# Mutating a helical minibinder against an archaeal ASCH domain-containing protein

Target sequence: MKSLSIKQPWAELIMQGKKSIELRKWKTSFKGEFYVHASGNQDEEQMKRFNLKDLPRQAIIGKITLVEVKKYENEQEFLKDKNKHQAEKMEFGSYGFILENPVRLEKPIKQKGQLGFFEVDKN

Starting binder, 63 residues: QIHFSPRVMRHFLRKVGEMLRQVARKLRAGGVPLEELAGRALQAYDDIYDEAVKMQRREDAAQ

Backbone model:
Amino acid sequence: MKSLSIKQPWAELIMQGKKSIELRKWKTSFKGEFYVHASGNQDEEQMKRFNLKDLPRQAIIGKITLVEVKKYENEQEFLKDKNKHQAEKMEFGSYGFILENPVRLEKPIKQKGQLGFFEVDKN
Amino acid sequence: QIHFSPRVMRHFLRKVGEMLRQVARKLRAGGVPLEELAGRALQAYDDIYDEAVKMQRREDAAQ
């Protein structure tokens, strides 16, 4: 199954259902289920903004489904979806990966991340 | 452009090297469109550079 590395707190917000659009500077033709991998690095400013602490890192924390990729052509289009991507400005990319059906794992699985989507043999 | 200390520069170059090795492996393996892989690489570079800038600012503030 494919996995995607996402910095905290964004990975946690995805698992909570508070973030349903992941922002990237690249597009993909992939659609389907993937593991949400919490990256080794976290965004300290955003951790403070959302008052989150002690989140899993360098681990698979759940799975979700990529259903569509949209592109934001300007800041106004971007900000209309702020309640879905949770970003204050278009600094994390103009491609929105639209996500559905978050499912959290019972326990995080330690895993090193890789560039973009990467395959994980989880057993 | 910001001036990186030797410590920050070593970290930056190490991370860029790790990223380039991953790009090379994905190119050899195939299966990822070149445009998509290029975008992933450019985003990874931007992230590594931003991390290095934040590291340098912390060093400057600690002096």

The site on this ASCH domain-containing protein consists mostly of loops. One target segment, Arg24 to Thr28, surrounds the aromatic Trp26 with positive charges. Another, Gln114 to Phe117, offers the hydrophobic Leu115 and backbone groups for hydrogen bonding. A polar, acidic stretch runs from Asn41 to Glu45.

The starting binder meets target Leu115 with Gln22 and Lys26 of helix 1. Helix 2 supplies Glu36, Arg40, Gln43 and Asp46 around target Lys25 and Trp26, and Glu51 beside target Asn41. All structures and binding effects described here are computed, not measured.

## Ala44Val and Glu51Ala

The first variant combines Ala44Val and Glu51Ala and ranks far lower than the start. Binder Ala44 originally grazes target Leu115, while Glu51 hydrogen-bonds to target Asn41. Alanine cannot make that bond, and branched valine may fit poorly, but the variant cannot be placed reliably, so the cause is uncertain.

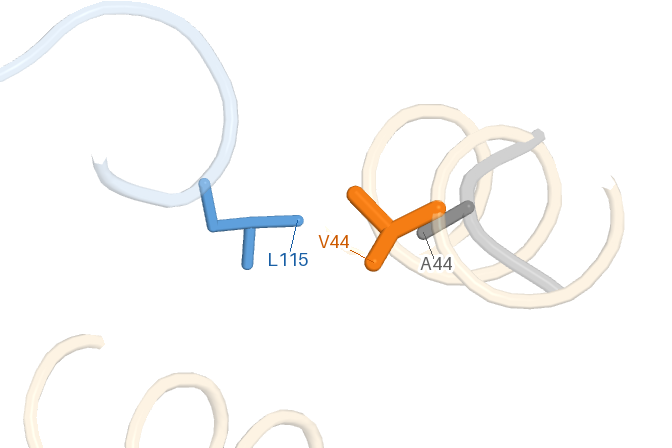
Ala44Val beside target Leu115, with the old side chain gray, the new one orange and the target blue. The close-ups each come from a single predicted structure, whose polar contacts are dashed; a bond that most other predictions lack is treated as absent in the text.

## Glu35Tyr and Gln43Leu

Together, Glu35Tyr and Gln43Leu are expected to reduce affinity sharply. Binder Glu35 has no stable partner, whereas Gln43 lies against target Arg24, Lys25 and Trp26, hydrogen-bonding to Trp26 and the Lys25 backbone. Leucine lacks the necessary amide, a plausible explanation, although no dependable complex emerges.

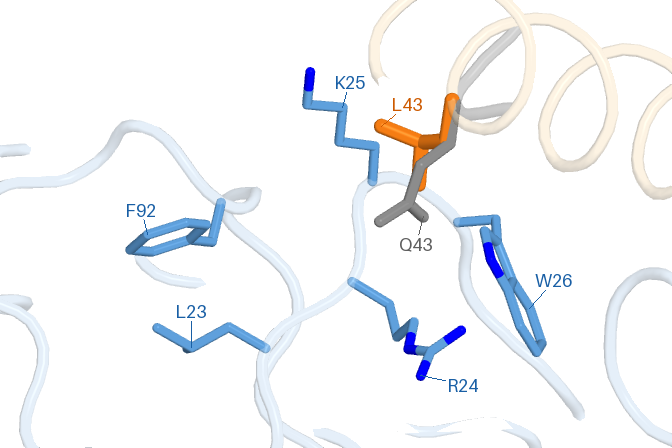
Gln43Leu, overlaid on the earlier pose, near target Arg24, Lys25 and Trp26.

## Gly39Phe and Asp46Thr

The predicted effect of Gly39Phe with Asp46Thr is strongly negative. Binder Gly39 just reaches target Trp26, and Asp46 forms a salt bridge with target Lys25. The new binding geometry is unresolved; crowding by the ring, loss of the charge, or both could be responsible.

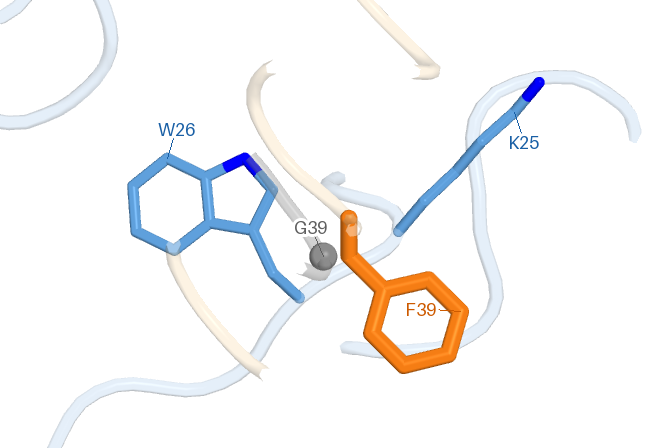
Gly39Phe beside target Lys25 and Trp26.

## Ala44Leu

Ala44Leu alone ranks lower, leaving the start as the running best. Enlarging the binder's alanine might seem a way to extend its slight contact with target Leu115, yet the variant finds no convincing placement. A hydrophobic neighbor does not guarantee that leucine fits.

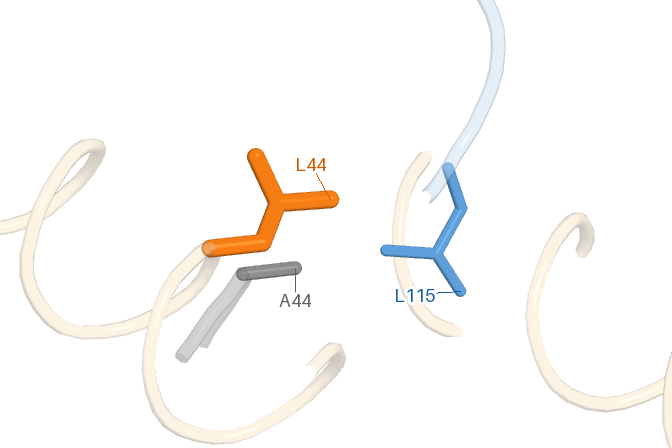
Ala44Leu next to target Leu115.

## Lys26Ile

Lys26Ile is expected to enhance affinity, and this variant becomes the running best. Both side chains rest against target Leu115 from helix 1. Isoleucine may supply that nonpolar contact without bringing a charge along. The gain comes even though binder Gln22 loses contact with target Gln114.

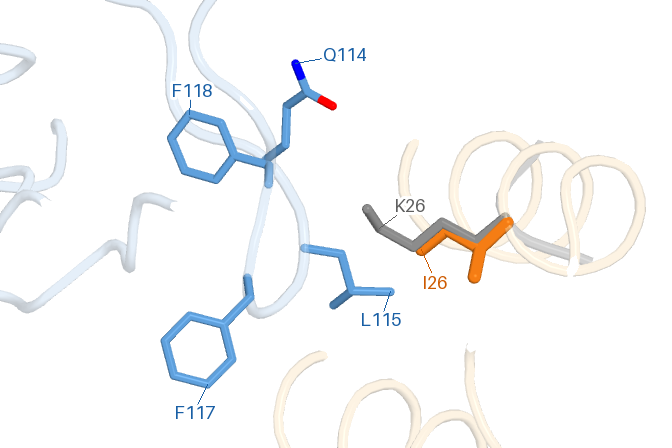
Lys26Ile among target Gln114, Leu115, Phe117 and Phe118.

## Ile26Lys and Gln43Asp

Pairing the reversion Ile26Lys with Gln43Asp has a negative predicted effect. Binder Lys26 gains a hydrogen bond to the target Leu115 backbone. Binder Asp43 keeps the glutamine's hydrogen-bond partners and adds a salt bridge to target Lys25, but stops packing against Trp26. Binder Glu36 also loses its bond to target Thr28. These losses may outweigh the new polar contacts.

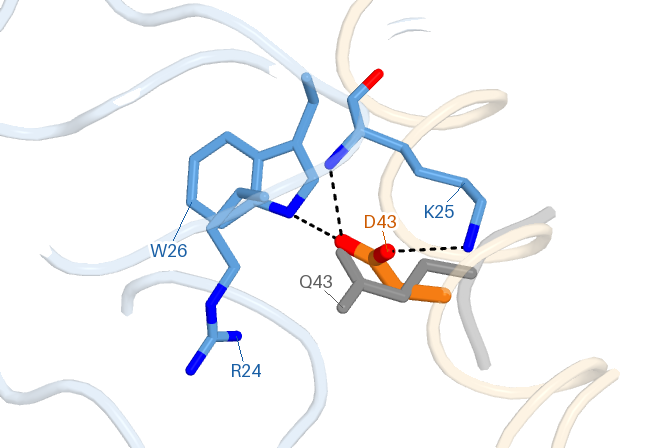
Gln43Asp with target Arg24, Lys25 and Trp26.

## Ala44Lys

Ala44Lys leaves predicted affinity essentially unchanged and is not kept. The binder's lysine makes fuller contact with target Leu115 than alanine does, to no evident benefit. Size alone therefore seems not to explain the leucine result; a flexible, unbranched chain may be easier to accommodate.

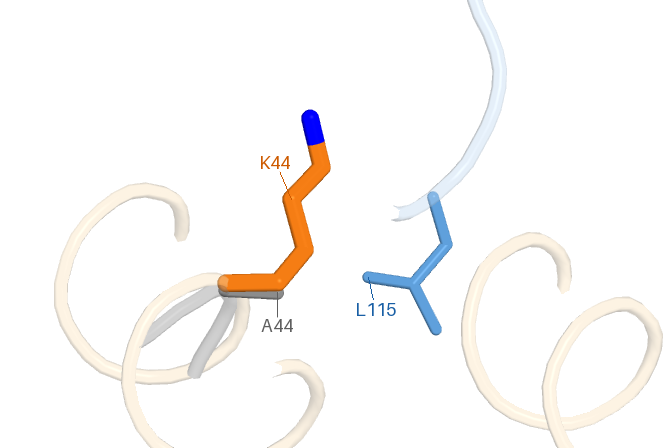
Ala44Lys beside target Leu115.

## Arg40Gln and Lys54Gln

With Arg40Gln and Lys54Gln, the design ranks higher, and both mutations are carried forward. Binder Gln40 retains arginine's contacts with target Trp26, Leu115 and Gly116 while removing a positive charge near a basic segment. Where binder Lys54 has no lasting contact, Gln54 hydrogen-bonds to target Asn41 and the backbones of Gln42 and Glu44. Binder Glu36 meanwhile releases target Trp26 and Thr28. The new bonds are an attractive explanation, but neither mutation is tested alone.

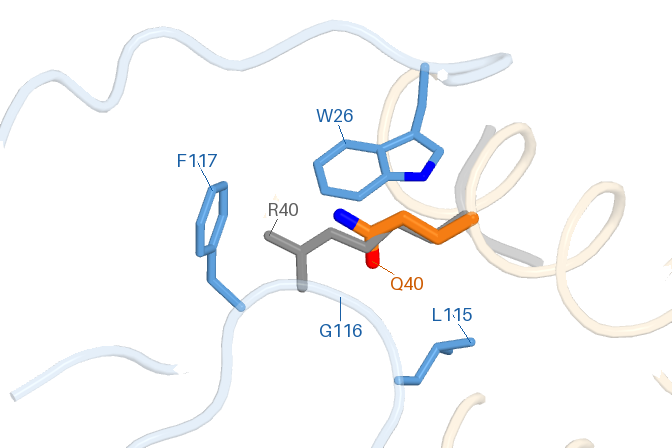
Arg40Gln with target Trp26, Leu115, Gly116 and Phe117.

## Glu36Lys and Glu51Gln

Glu36Lys plus Glu51Gln is expected to reduce affinity. Binder residue 36 shifts from target Lys27 to Trp26, while residue 51 stays against target Asn41. Binder Gln43 loses its hold on target Trp26, and Gln40 leaves target Leu115. Reversing a charge beside the basic loop may disturb these neighbors.

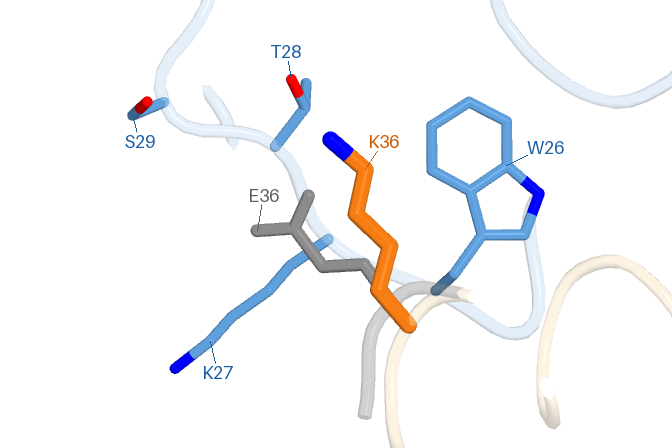
Glu36Lys beside target Trp26, Lys27, Thr28 and Ser29.

## Gln22Leu and Gln54Met

The variant carrying Gln22Leu and Gln54Met ranks lower. Binder Leu22 still touches target Leu115 but loses the bond to its backbone and the contact with Gln114. Binder Met54 keeps none of the glutamine's contacts. Both mutations replace an amide with a nonpolar group, so lost hydrogen bonds probably contribute.

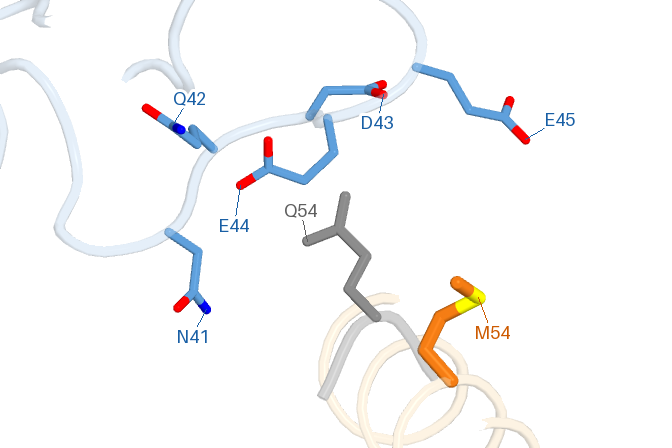
Gln54Met beside the target stretch from Asn41 to Glu45.

## His3Glu and Ile26Lys

His3Glu with Ile26Lys ranks about level with the running best, which stands. Binder position 3, in a loop, has no regular target partner in either form. Binder Lys26 bonds to the backbones of target Leu115 and Phe117, and Glu36 recovers target Trp26 and Thr28. However, binder Gln54 loses its bonds to target Asn41 and Gln42, so gains and losses may cancel.

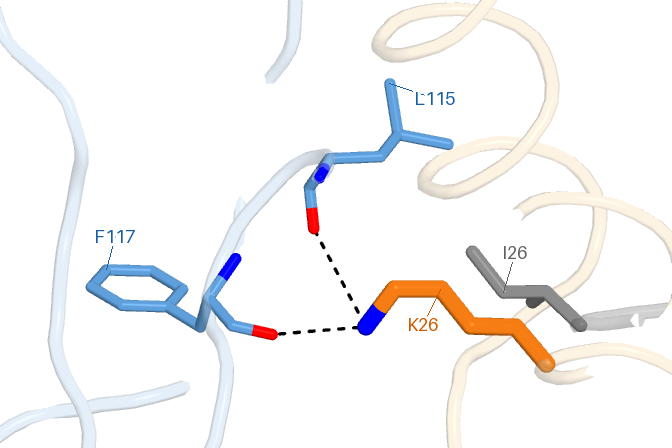
Ile26Lys with target Leu115 and Phe117.

## Glu35Gln and Gln40Glu

A large negative effect is predicted for Glu35Gln with Gln40Glu. Binder residue 35 gives up only a glancing contact with target Lys27. Binder Glu40 keeps target Trp26 and Gly116 but loses Leu115, and the binder's Gln43 and Gln54 also shed contacts. A carboxylate may be poorly suited between hydrophobic side chains, although its effect is not isolated.

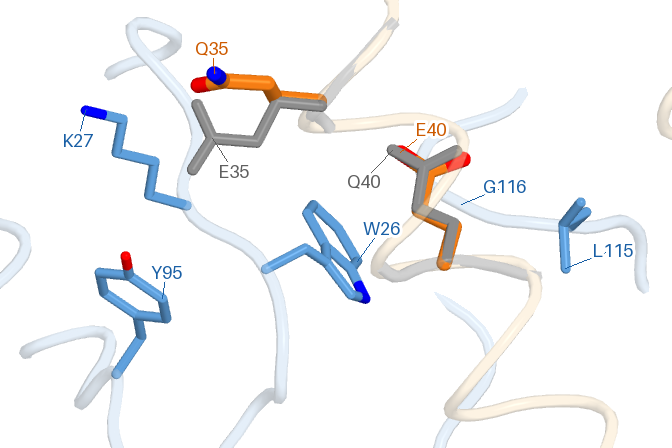
Gln40Glu and Glu35Gln with target Trp26, Lys27, Leu115 and Gly116.

## Ile26Lys and Ala44Gly

Combining Ile26Lys with Ala44Gly is expected to enhance affinity, giving a new running best. Binder Lys26 again bonds to the backbones of target Leu115 and Phe117, while Gly44, like alanine, only brushes Leu115. Binder Met19 now meets that leucine too, and Glu36 regains target Trp26 and Thr28. Since Lys26 brings no net gain alongside His3Glu, glycine may help the helices settle, though its own contacts do not show how.

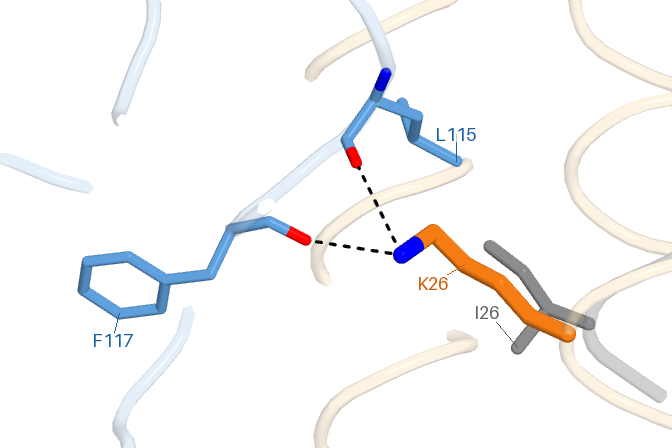
Ile26Lys beside target Leu115 and Phe117.

## Gln40Met and Gln43Glu

Gln40Met and Gln43Glu together rank lower. Binder Met40 keeps the same neighbors, and Glu43 adds a salt bridge to target Arg24 while retaining its hydrogen bonds. Elsewhere, binder Glu36 loses its Trp26 contact and Thr28 bond on the target, and Gln54 its bond to target Asn41. Again, a new salt bridge here apparently fails to offset other losses.

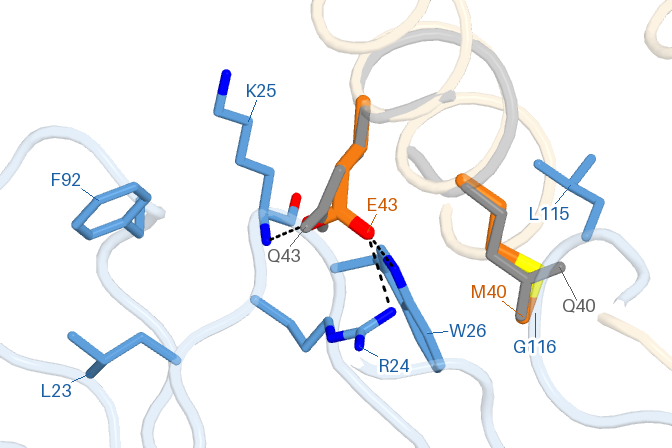
Gln43Glu and Gln40Met with target Arg24, Lys25, Trp26 and Leu115.

## Glu35Asp and Gln54Gly

For Glu35Asp with Gln54Gly, the predicted effect is negative. Binder residue 35 still skims target Lys27, but Gly54 loses all the glutamine's contacts, and binder Arg57 loses its salt bridge to target Glu45. A new bond from binder Glu51 to target Asn41 seems insufficient compensation.

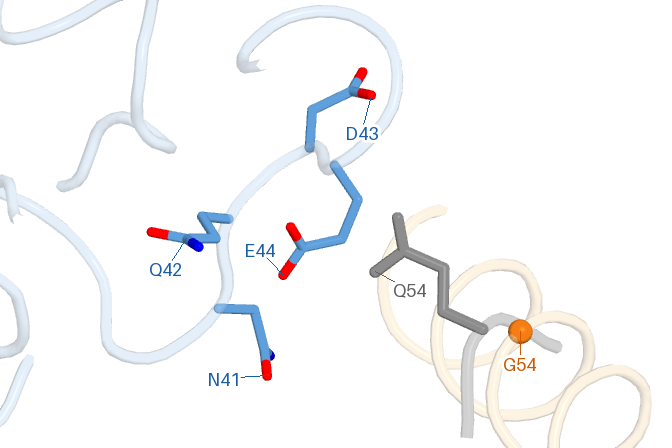
Gln54Gly near target Asn41, Gln42, Asp43 and Glu44.

## Gln22Phe

Gln22Phe by itself is expected to reduce affinity greatly. The ring touches target Leu115 but cannot replace glutamine's bond to its backbone. Binder Met19 and Lys26 also lose their contacts with that leucine, suggesting that the bulky ring unsettles this whole face of helix 1.

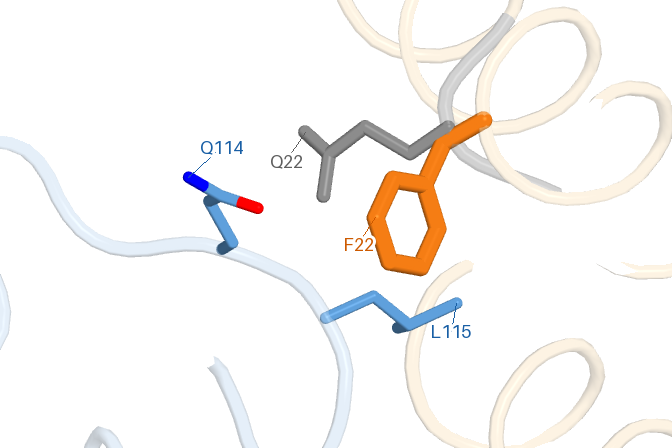
Gln22Phe beside target Gln114 and Leu115.

## Gly39Pro

Gly39Pro ranks lower than the running best. Proline makes fuller contact with target Trp26, but binder Glu36 loses its Trp26 contact and Thr28 bond, and binder Gln22 no longer nestles against target Leu115. Lacking a backbone amide hydrogen, proline may distort helix 2.

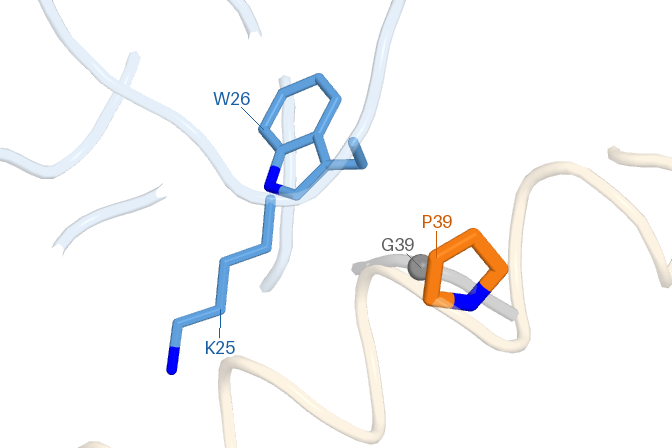
Gly39Pro next to target Lys25 and Trp26.

## The resulting design

The best design overall comes from the Ile26Lys and Ala44Gly variant and ranks far higher than the start. With Lys26 restored, its net mutations are Arg40Gln, Ala44Gly and Lys54Gln.

Final sequence: QIHFSPRVMRHFLRKVGEMLRQVARKLRAGGVPLEELAGQALQGYDDIYDEAVQMQRREDAAQ

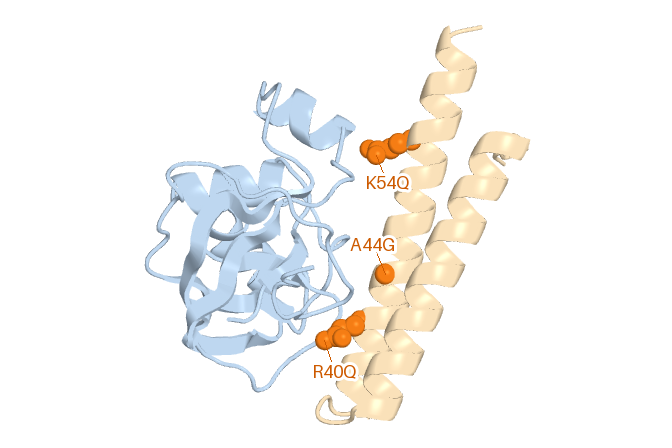
The final complex, with the target pale blue, the binder pale orange and side chains that differ from the start as orange spheres.

## What this target wants from a binder

The predictions favor side chains that combine packing with hydrogen bonds to the target backbone, especially glutamine at binder positions 22, 43 and 54. Binder Gln40 spans target Trp26 and Leu115, while Met19 and Lys26 also meet that leucine; isoleucine is workable at 26 too. Glycine suits binder position 39 and, together with Lys26, position 44.

Charged residues complete the modelled interface. Binder Glu36 bonds to target Thr28 and Glu51 touches target Asn41, while binder Asp46, Asp47 and Arg57 pair with target Lys25, Lys7 and Glu45, respectively.

Single mutations argue against phenylalanine at 22, proline at 39 and leucine at 44. With less certainty, paired mutations argue against acids at 40 or 43, lysine at 36, and nonpolar replacements for the interface glutamines. Throughout, the predictions favor judging a new contact by what happens to the rest of the interface.